# A minibinder against nucleoside 2-deoxyribosyltransferase

A phenylalanine at the start of a helix marks this site on the nucleoside 2-deoxyribosyltransferase of the Microgenomates group. A glycine, an arginine and several leucines follow along that helix, facing an 83-residue helical minibinder. Every structure and binding outcome here is computed, and nothing is measured.

Target sequence: MYIVYLSATEDNQINKPILSVIKKHKHTTINRAFSEQTENKPNHVAQTTKEIKKADGIVVECSTTNFDLGRLLTLSLLQHKPVLLLQMKGKEQDLELGESRLVTKKTYKQDNEDEIEKSLEKFVKIIEKQRLSYRFNLMLSRDINTYLMDQSQVKSISKADYIRTLILQDME

Starting binder: MDEIERLVEAFARSMAENWDKIFKYIQELEDALGKLSPEEREERIEKYTELLLDAMSKNYDIKNREETREDAREILRLLRRRQ

Co-folded model of the target and the binder:
Amino acid sequence: MYIVYLSATEDNQINKPILSVIKKHKHTTINRAFSEQTENKPNHVAQTTKEIKKADGIVVECSTTNFDLGRLLTLSLLQHKPVLLLQMKGKEQDLELGESRLVTKKTYKQDNEDEIEKSLEKFVKIIEKQRLSYRFNLMLSRDINTYLMDQSQVKSISKADYIRTLILQDME
Amino acid sequence: MDEIERLVEAFARSMAENWDKIFKYIQELEDALGKLSPEEREERIEKYTELLLDAMSKNYDIKNREETREDAREILRLLRRRQ
């Protein structure tokens, strides 16, 4: 899957452990870490916006923030992209974004790649679930709804999961 | 200054320093824009785009005002409420 990594710092002590974990899971990773002191390259901002449109998920290191990172986060949320917010312990900010279905908020210790890896694994599950983001409204007869409820109970899955399974079986 | 204009300015500032409020302003802007008829939205969209561009330029924009305008237009396009 295609992951865009955002950070308001170019410090490799912060970025490399996170990028290493993402790459270890064989995700295509676009590193767009930057700092306020880096005068932008004109194409960097426009290219990052286009890459967010194509992304399956956005990982944001937000122990340090700036306007450009906030703008890119906003574009990510408005495009309904799943977002993982990572904050280093001791630098936590109270972000109200934690109530969004799109946002996973986790802390980490700088030298603890296991914490980052666990956070990424949870985030990937959220991404896979949200790849089902094409909304389709279906009115059901009583008989069909009763059957789906019965199958959902027997198989311990949602009605939606059952329908998806039947369609995938028909697609072969 | 109308409600949407005030919200656009607050929203732009939140991207710079008040991240805890970004989601709040997204929701408030979606609600306020949703009260407009489709015709009113079309009539006002360029005004709100220029206002958002100006507010963003106060907080960021060293170069390339046209790329920033495209971002502002995209943000406002995405903020339209959908059923």

Edits always name binder residues, and each step starts from the best design so far.

## The leucine patch and Phe67

Step 1 is E74V/L79Q. Binder Glu74 grazes target Leu75, and binder Leu79 rests on target Leu78. Introduced into the starting design, the pair produces a loss in predicted binding. The variant cannot be placed reliably, but polar glutamine may be a poor neighbor for leucine.

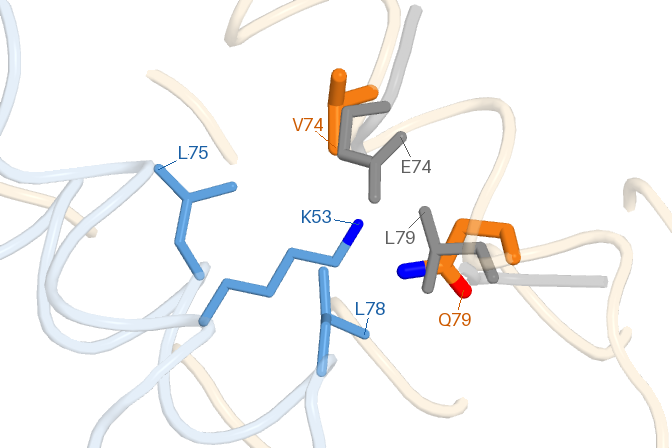
E74V/L79Q near target Lys53, Leu75 and Leu78, with old side chains gray, new ones orange and target residues blue. In every panel, a dashed line is a polar contact in that particular model; the discussion ignores those that don't recur across predictions.

Step 2 is A16G/E30K. Binder Ala16 lies against target Phe67, and Glu30 brushes target Leu78. With these edits, the complex is predicted to form more readily, and both are kept. Gly16 only skims Phe67, and Lys30 makes faint contacts. Removing a methyl group may give the loop room beside the ring, though neither edit is isolated.

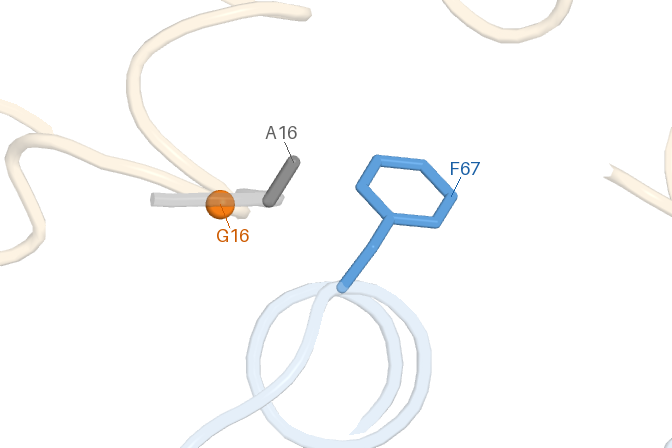
A16G beside target Phe67.

Step 3 is E17K/Y60H, both in loops. Binder Glu17 has no steady partner, while Tyr60 leans on target Phe67. The pair reads as a predicted gain for binding and is carried forward. His60 stays on the ring, binder Ile62 joins it, and binder Glu67 reaches target Asn43. Fuller enclosure of Phe67 may account for the gain.

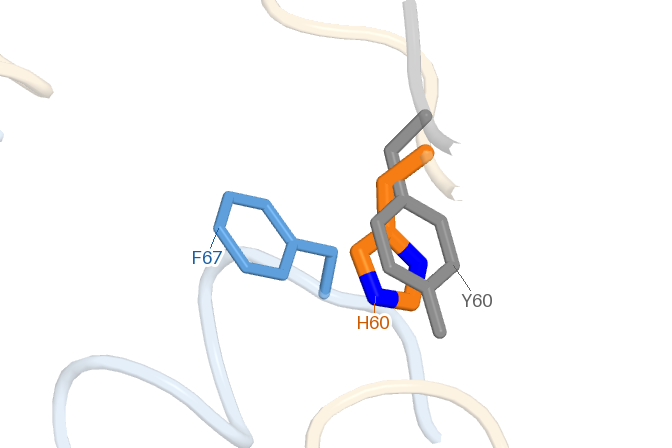
Y60H beside target Phe67.

## Arg71 and its neighbors

Step 4 is F11Y/D20E/K30L/D71Q. Binder Phe11 meets target Thr74, Asp20 meets Glu96, Lys30 grazes Leu78, and Asp71 forms a salt bridge with Arg71. For this set, predicted binding is far lower. No dependable placement emerges; neutralizing the arginine's partner is one plausible cause.

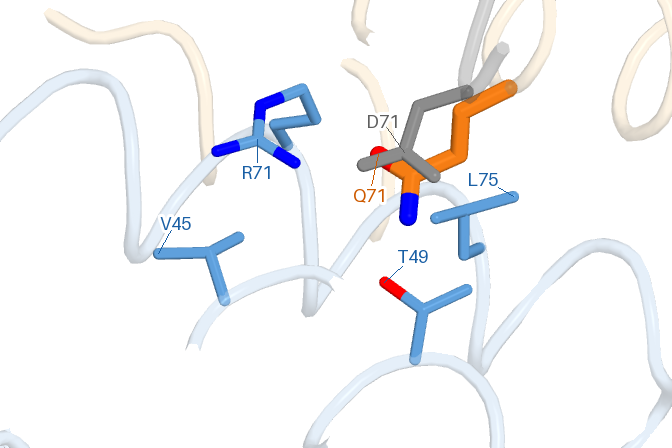
D71Q overlaid on the earlier pose, near target Arg71 and Leu75.

Step 5 is M56K/N64F/D71S/E74L. Binder Met56 covers target Phe67, Asn64 is free, and Asp71 and Glu74 pair with target Arg71 and Lys53, respectively. The variant shows a large loss in predicted affinity. Its position is uncertain, but removing both acids and putting a charge by the phenyl ring could each hurt.

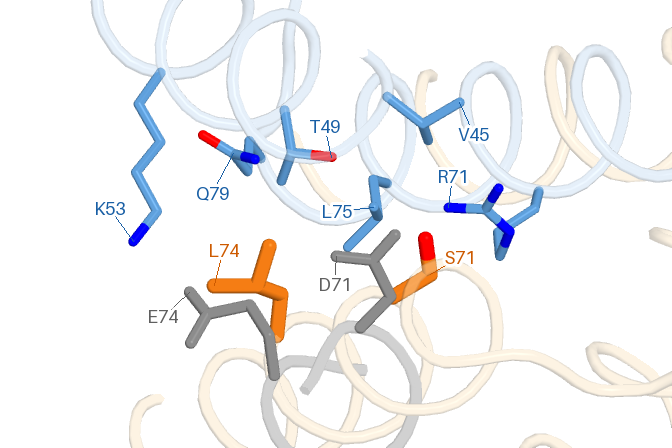
D71S/E74L overlaid on the earlier pose, near target Lys53, Arg71 and Leu75.

Step 6 is G16A/K30T/I62K/K63A. Binder Gly16 skims target Phe67, Ile62 presses on it, Lys30 grazes target Leu78, and Lys63 is free. In the best design so far, these edits produce a loss in predicted binding. Ala16 returns to the ring, while Lys62 turns to target Glu39. Lost hydrophobic cover or a crowded loop may outweigh a new hydrogen bond from binder His60 to target Asp68.

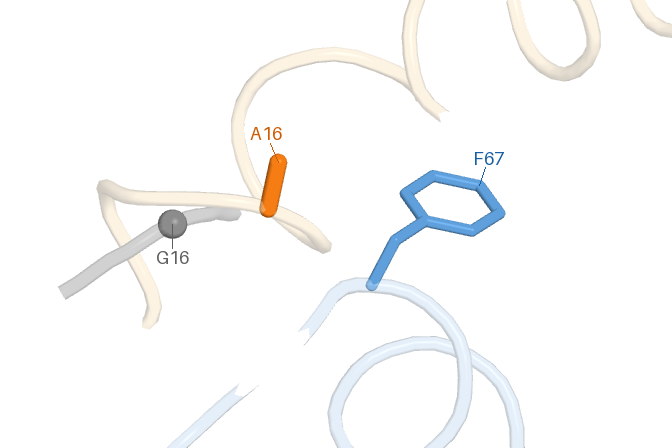
G16A beside target Phe67.

## The pocket by Gly70 and the helix face

Step 7 is W19P/R82N. Binder Trp19 nestles among target Cys62, Thr65, Leu69, Gly70, Leu73 and Leu95; Arg82 has no steady partner. After these edits, the complex is predicted to form less readily. Pro19 retains only Thr65, suggesting that proline is too small for this pocket.

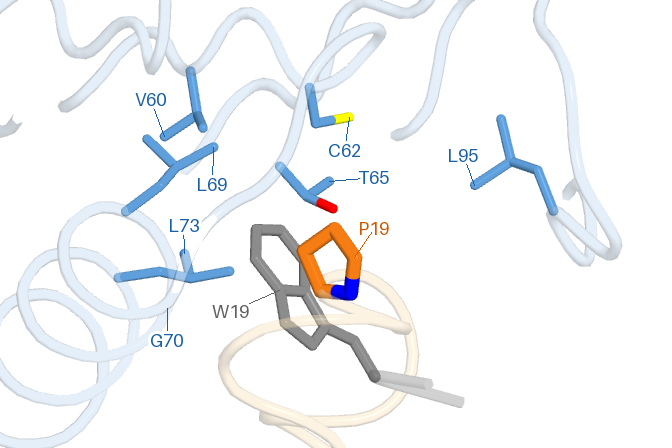
W19P among target Cys62, Thr65, Leu69, Gly70, Leu73 and Leu95.

Step 8 is F23L/I26W/T68Y/D71W. Binder Phe23 spans a target patch including Leu77, Leu97 and Val103, and Ile26 meets target Leu78. Binder Thr68 grazes target Arg71, which pairs with Asp71. This amounts to a large predicted loss for binding. The binder shifts, Leu23 keeps only Leu77, and Trp71 touches the arginine without balancing its charge. The missing bridge and added bulk are likely contributors.

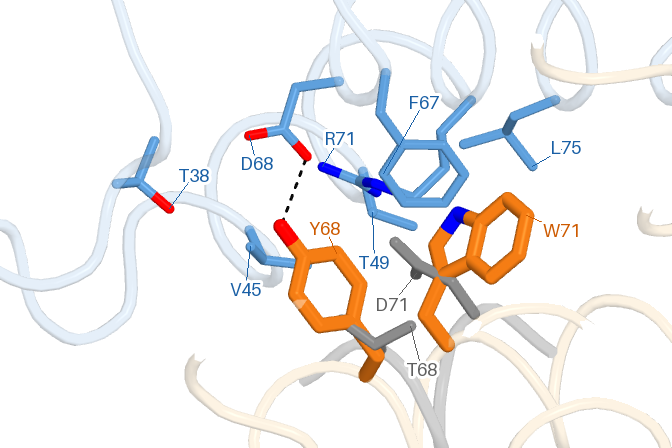
D71W/T68Y near target Val45, Phe67, Asp68 and Arg71.

Step 9 is M15T/E67H. Binder Met15 stretches across target Phe67, Arg71 and Thr74, and Glu67 meets target Asn43 and Ala46. For this pair, computed binding is far lower. Thr15 reaches only Phe67, while His67 hydrogen-bonds to the backbone of target Pro42. Short, polar threonine may leave the helix poorly covered, although the lost acid could also matter.

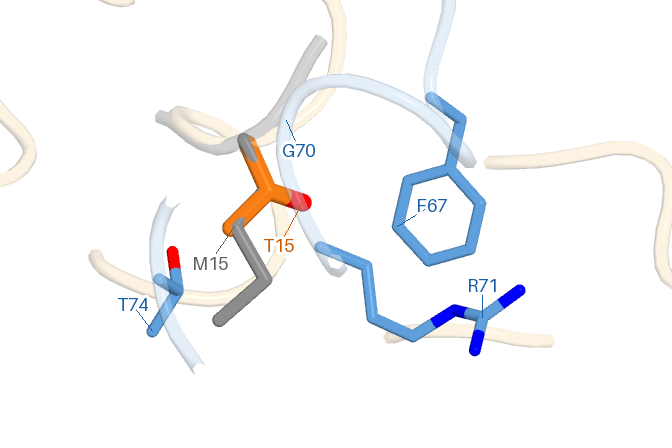
M15T against target Phe67, Gly70, Arg71 and Thr74.

Step 10 is D20Y/I22V/F23L/K63S. Binder Asp20 meets target Glu96, Ile22 skims the helix, Phe23 covers the patch around target Leu97, and Lys63 is free. The variant gives a loss in predicted affinity. Tyr20 finds target Leu95, but Leu23 covers less of its patch and binder Trp19 slips off target Leu69 and Gly70. Looser packing may be responsible.

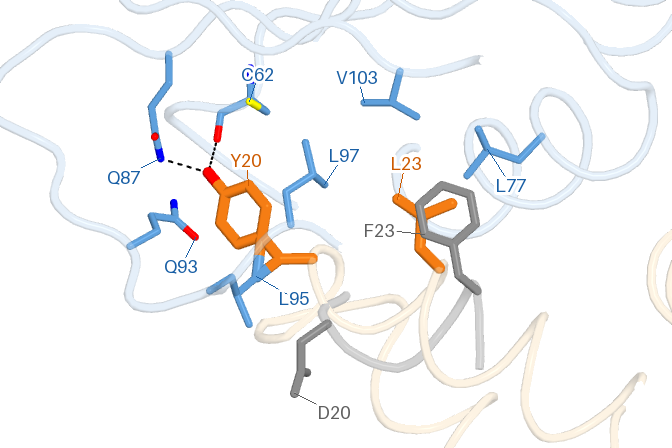
F23L/D20Y near target Leu77, Leu95, Leu97 and Val103.

Step 11 is W19Y/T68Y. Binder Trp19 fills its pocket, and Thr68 grazes target Arg71. Added to the best design so far, the pair produces no net change in predicted binding and is not kept. Tyr19 retains tryptophan's partners, while Tyr68 meets target Val45, Phe67 and Arg71 and hydrogen-bonds to Asp68. The pocket seems to accept another aromatic ring, unless the two effects cancel.

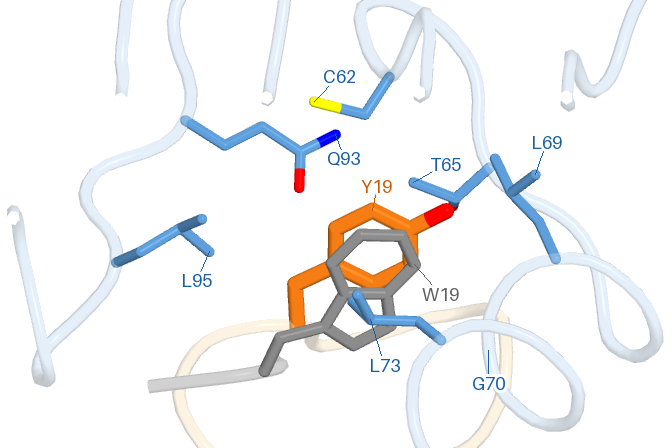
W19Y among target Cys62, Thr65, Leu69, Gly70, Leu73 and Leu95.

## The helix from Phe67 to Gln79

Step 12 is F11L/D20N/T68V/L78R. Binder Phe11 meets target Thr74, Asp20 meets Glu96, and Thr68 grazes Arg71; binder Leu78 lies on target Leu78 and Gln79. With these edits, the complex is expected to form more readily, and all four are kept. Val68 contacts target Phe67 and Arg71, Arg78 retains leucine's partners, and binder Lys21 gains a hydrogen bond to target Glu96, backbone to backbone. Relief of repulsion between acids and extra nonpolar packing may both help.

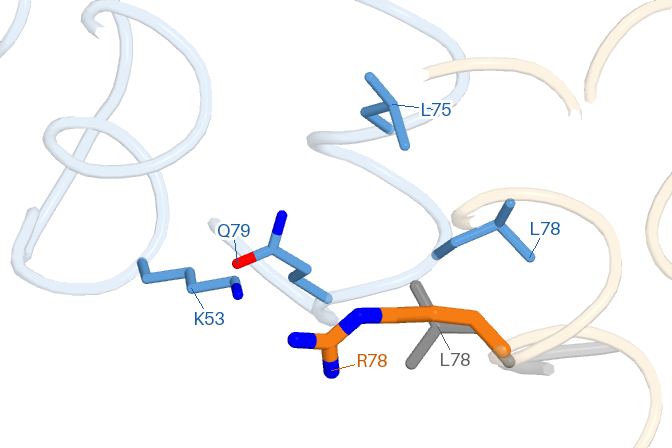
L78R near target Leu75, Leu78 and Gln79.

Step 13 is I62M/D71V/I75V/R78K. Binder Ile62 covers target Phe67 and Asp71 pairs with Arg71. Binder Ile75 spans target Thr74, Leu75 and Leu78, while Arg78 meets Leu78 and Gln79. The set reads as a large predicted loss for binding. Met62 leaves the ring, Val71 forms no salt bridge, and Val75 keeps only target Leu78. These losses probably add up.

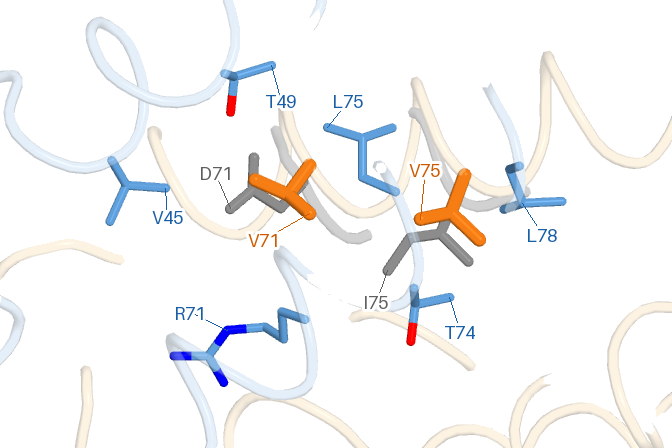
I75V/D71V near target Arg71, Thr74, Leu75 and Leu78.

Step 14 is M15I/R82N. Binder Met15 lies across target Phe67, Gly70, Arg71 and Thr74, and Arg82 is free. For this pair, predicted binding is lower. Ile15 falls short of Thr74, and Asn82 finds no partner. Shorter reach may contribute, but the edits cannot be separated here.

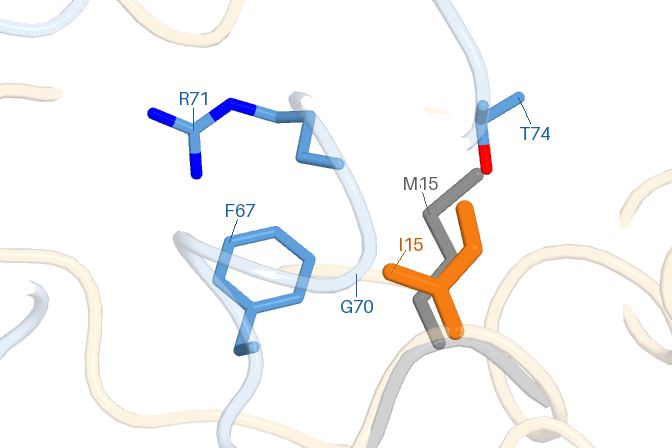
M15I near target Phe67, Gly70, Arg71 and Thr74, with the old binder overlaid on the new pose.

Step 15 is E70A/I75M. Binder Glu70 has no steady partner, and Ile75 spans target Thr74, Leu75 and Leu78. The variant comes out about level in predicted affinity and is set aside. Met75 keeps those partners and adds target Arg71, which binder Met56 loses. Preserved coverage may explain the tie.

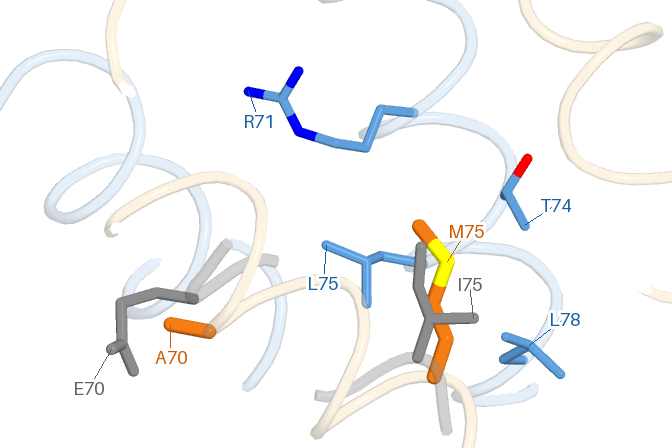
I75M/E70A near target Arg71, Thr74, Leu75 and Leu78.

Step 16 is E9A/M15I. Binder Glu9 is free, and Met15 reaches from target Phe67 to Thr74. In the best design so far, the pair produces no net change in modelled binding and is not kept. Ile15 again misses Thr74, so that contact alone cannot explain step 14. The accompanying edits may make the difference, but the contacts do not show how.

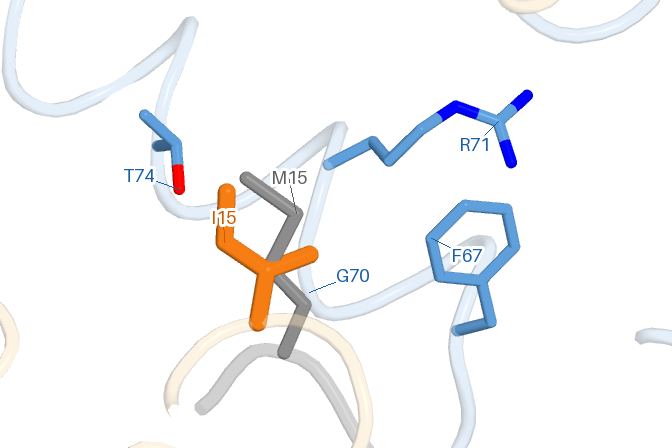
M15I against target Phe67, Gly70, Arg71 and Thr74.

Step 17 is E74D/I75L. Binder Glu74 and Ile75 both rest on target Leu75, with Ile75 also on Thr74 and Leu78. After these edits, the complex is predicted to form far less readily. Asp74 only brushes target Leu75, the new leucine loses it, and the backbone hydrogen bonds of binder Lys17 and Lys21 to the target disappear. Small changes in length and branching may reseat the whole binder.

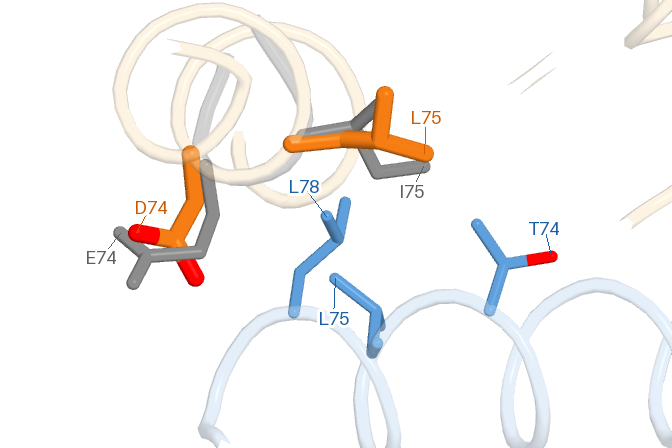
I75L/E74D near target Thr74, Leu75 and Leu78, with the old binder overlaid on the new pose.

## The whole interface

The best design overall comes from step 12 and carries F11L/A16G/E17K/D20N/E30K/Y60H/T68V/L78R. Its interface is confidently modelled, and its predicted binding is far better than the starting design's.

Final binder: MDEIERLVEALARSMGKNWNKIFKYIQELKDALGKLSPEEREERIEKYTELLLDAMSKNHDIKNREEVREDAREILRRLRRRQ

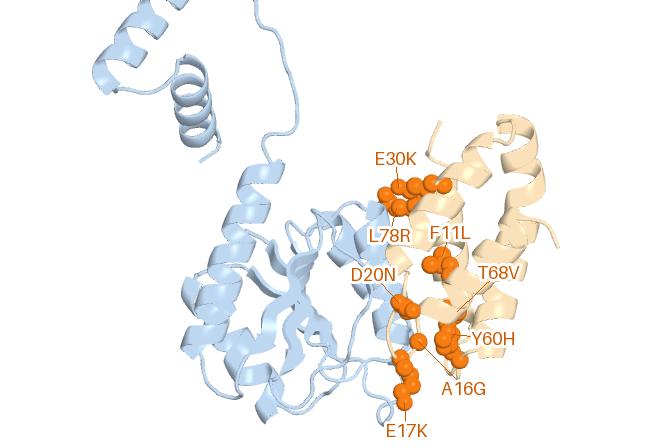
The final complex, with the target pale blue, the binder pale orange and side chains that differ from the start as orange spheres.

The predictions favor surrounding target Phe67 with largely nonpolar side chains, here binder Met15, Met56, His60, Ile62 and Val68, with glycine nearby at 16. They favor an aromatic ring at binder position 19 for the pocket by target Gly70, and aspartate at 71 opposite target Arg71. Binder position 75 suits isoleucine or methionine, which span target Thr74, Leu75 and Leu78, supported by binder Ile26, Glu74 and Leu79. Keeping binder Phe23 and placing a small neutral residue at 20, near target Glu96, also fit the results.

The predictions disfavor removing the acid at binder position 71, putting proline at 19 or threonine at 15, placing lysine at 56 or 62, and uncovering target Leu75. Because every step combines edits, each of these preferences remains an inference.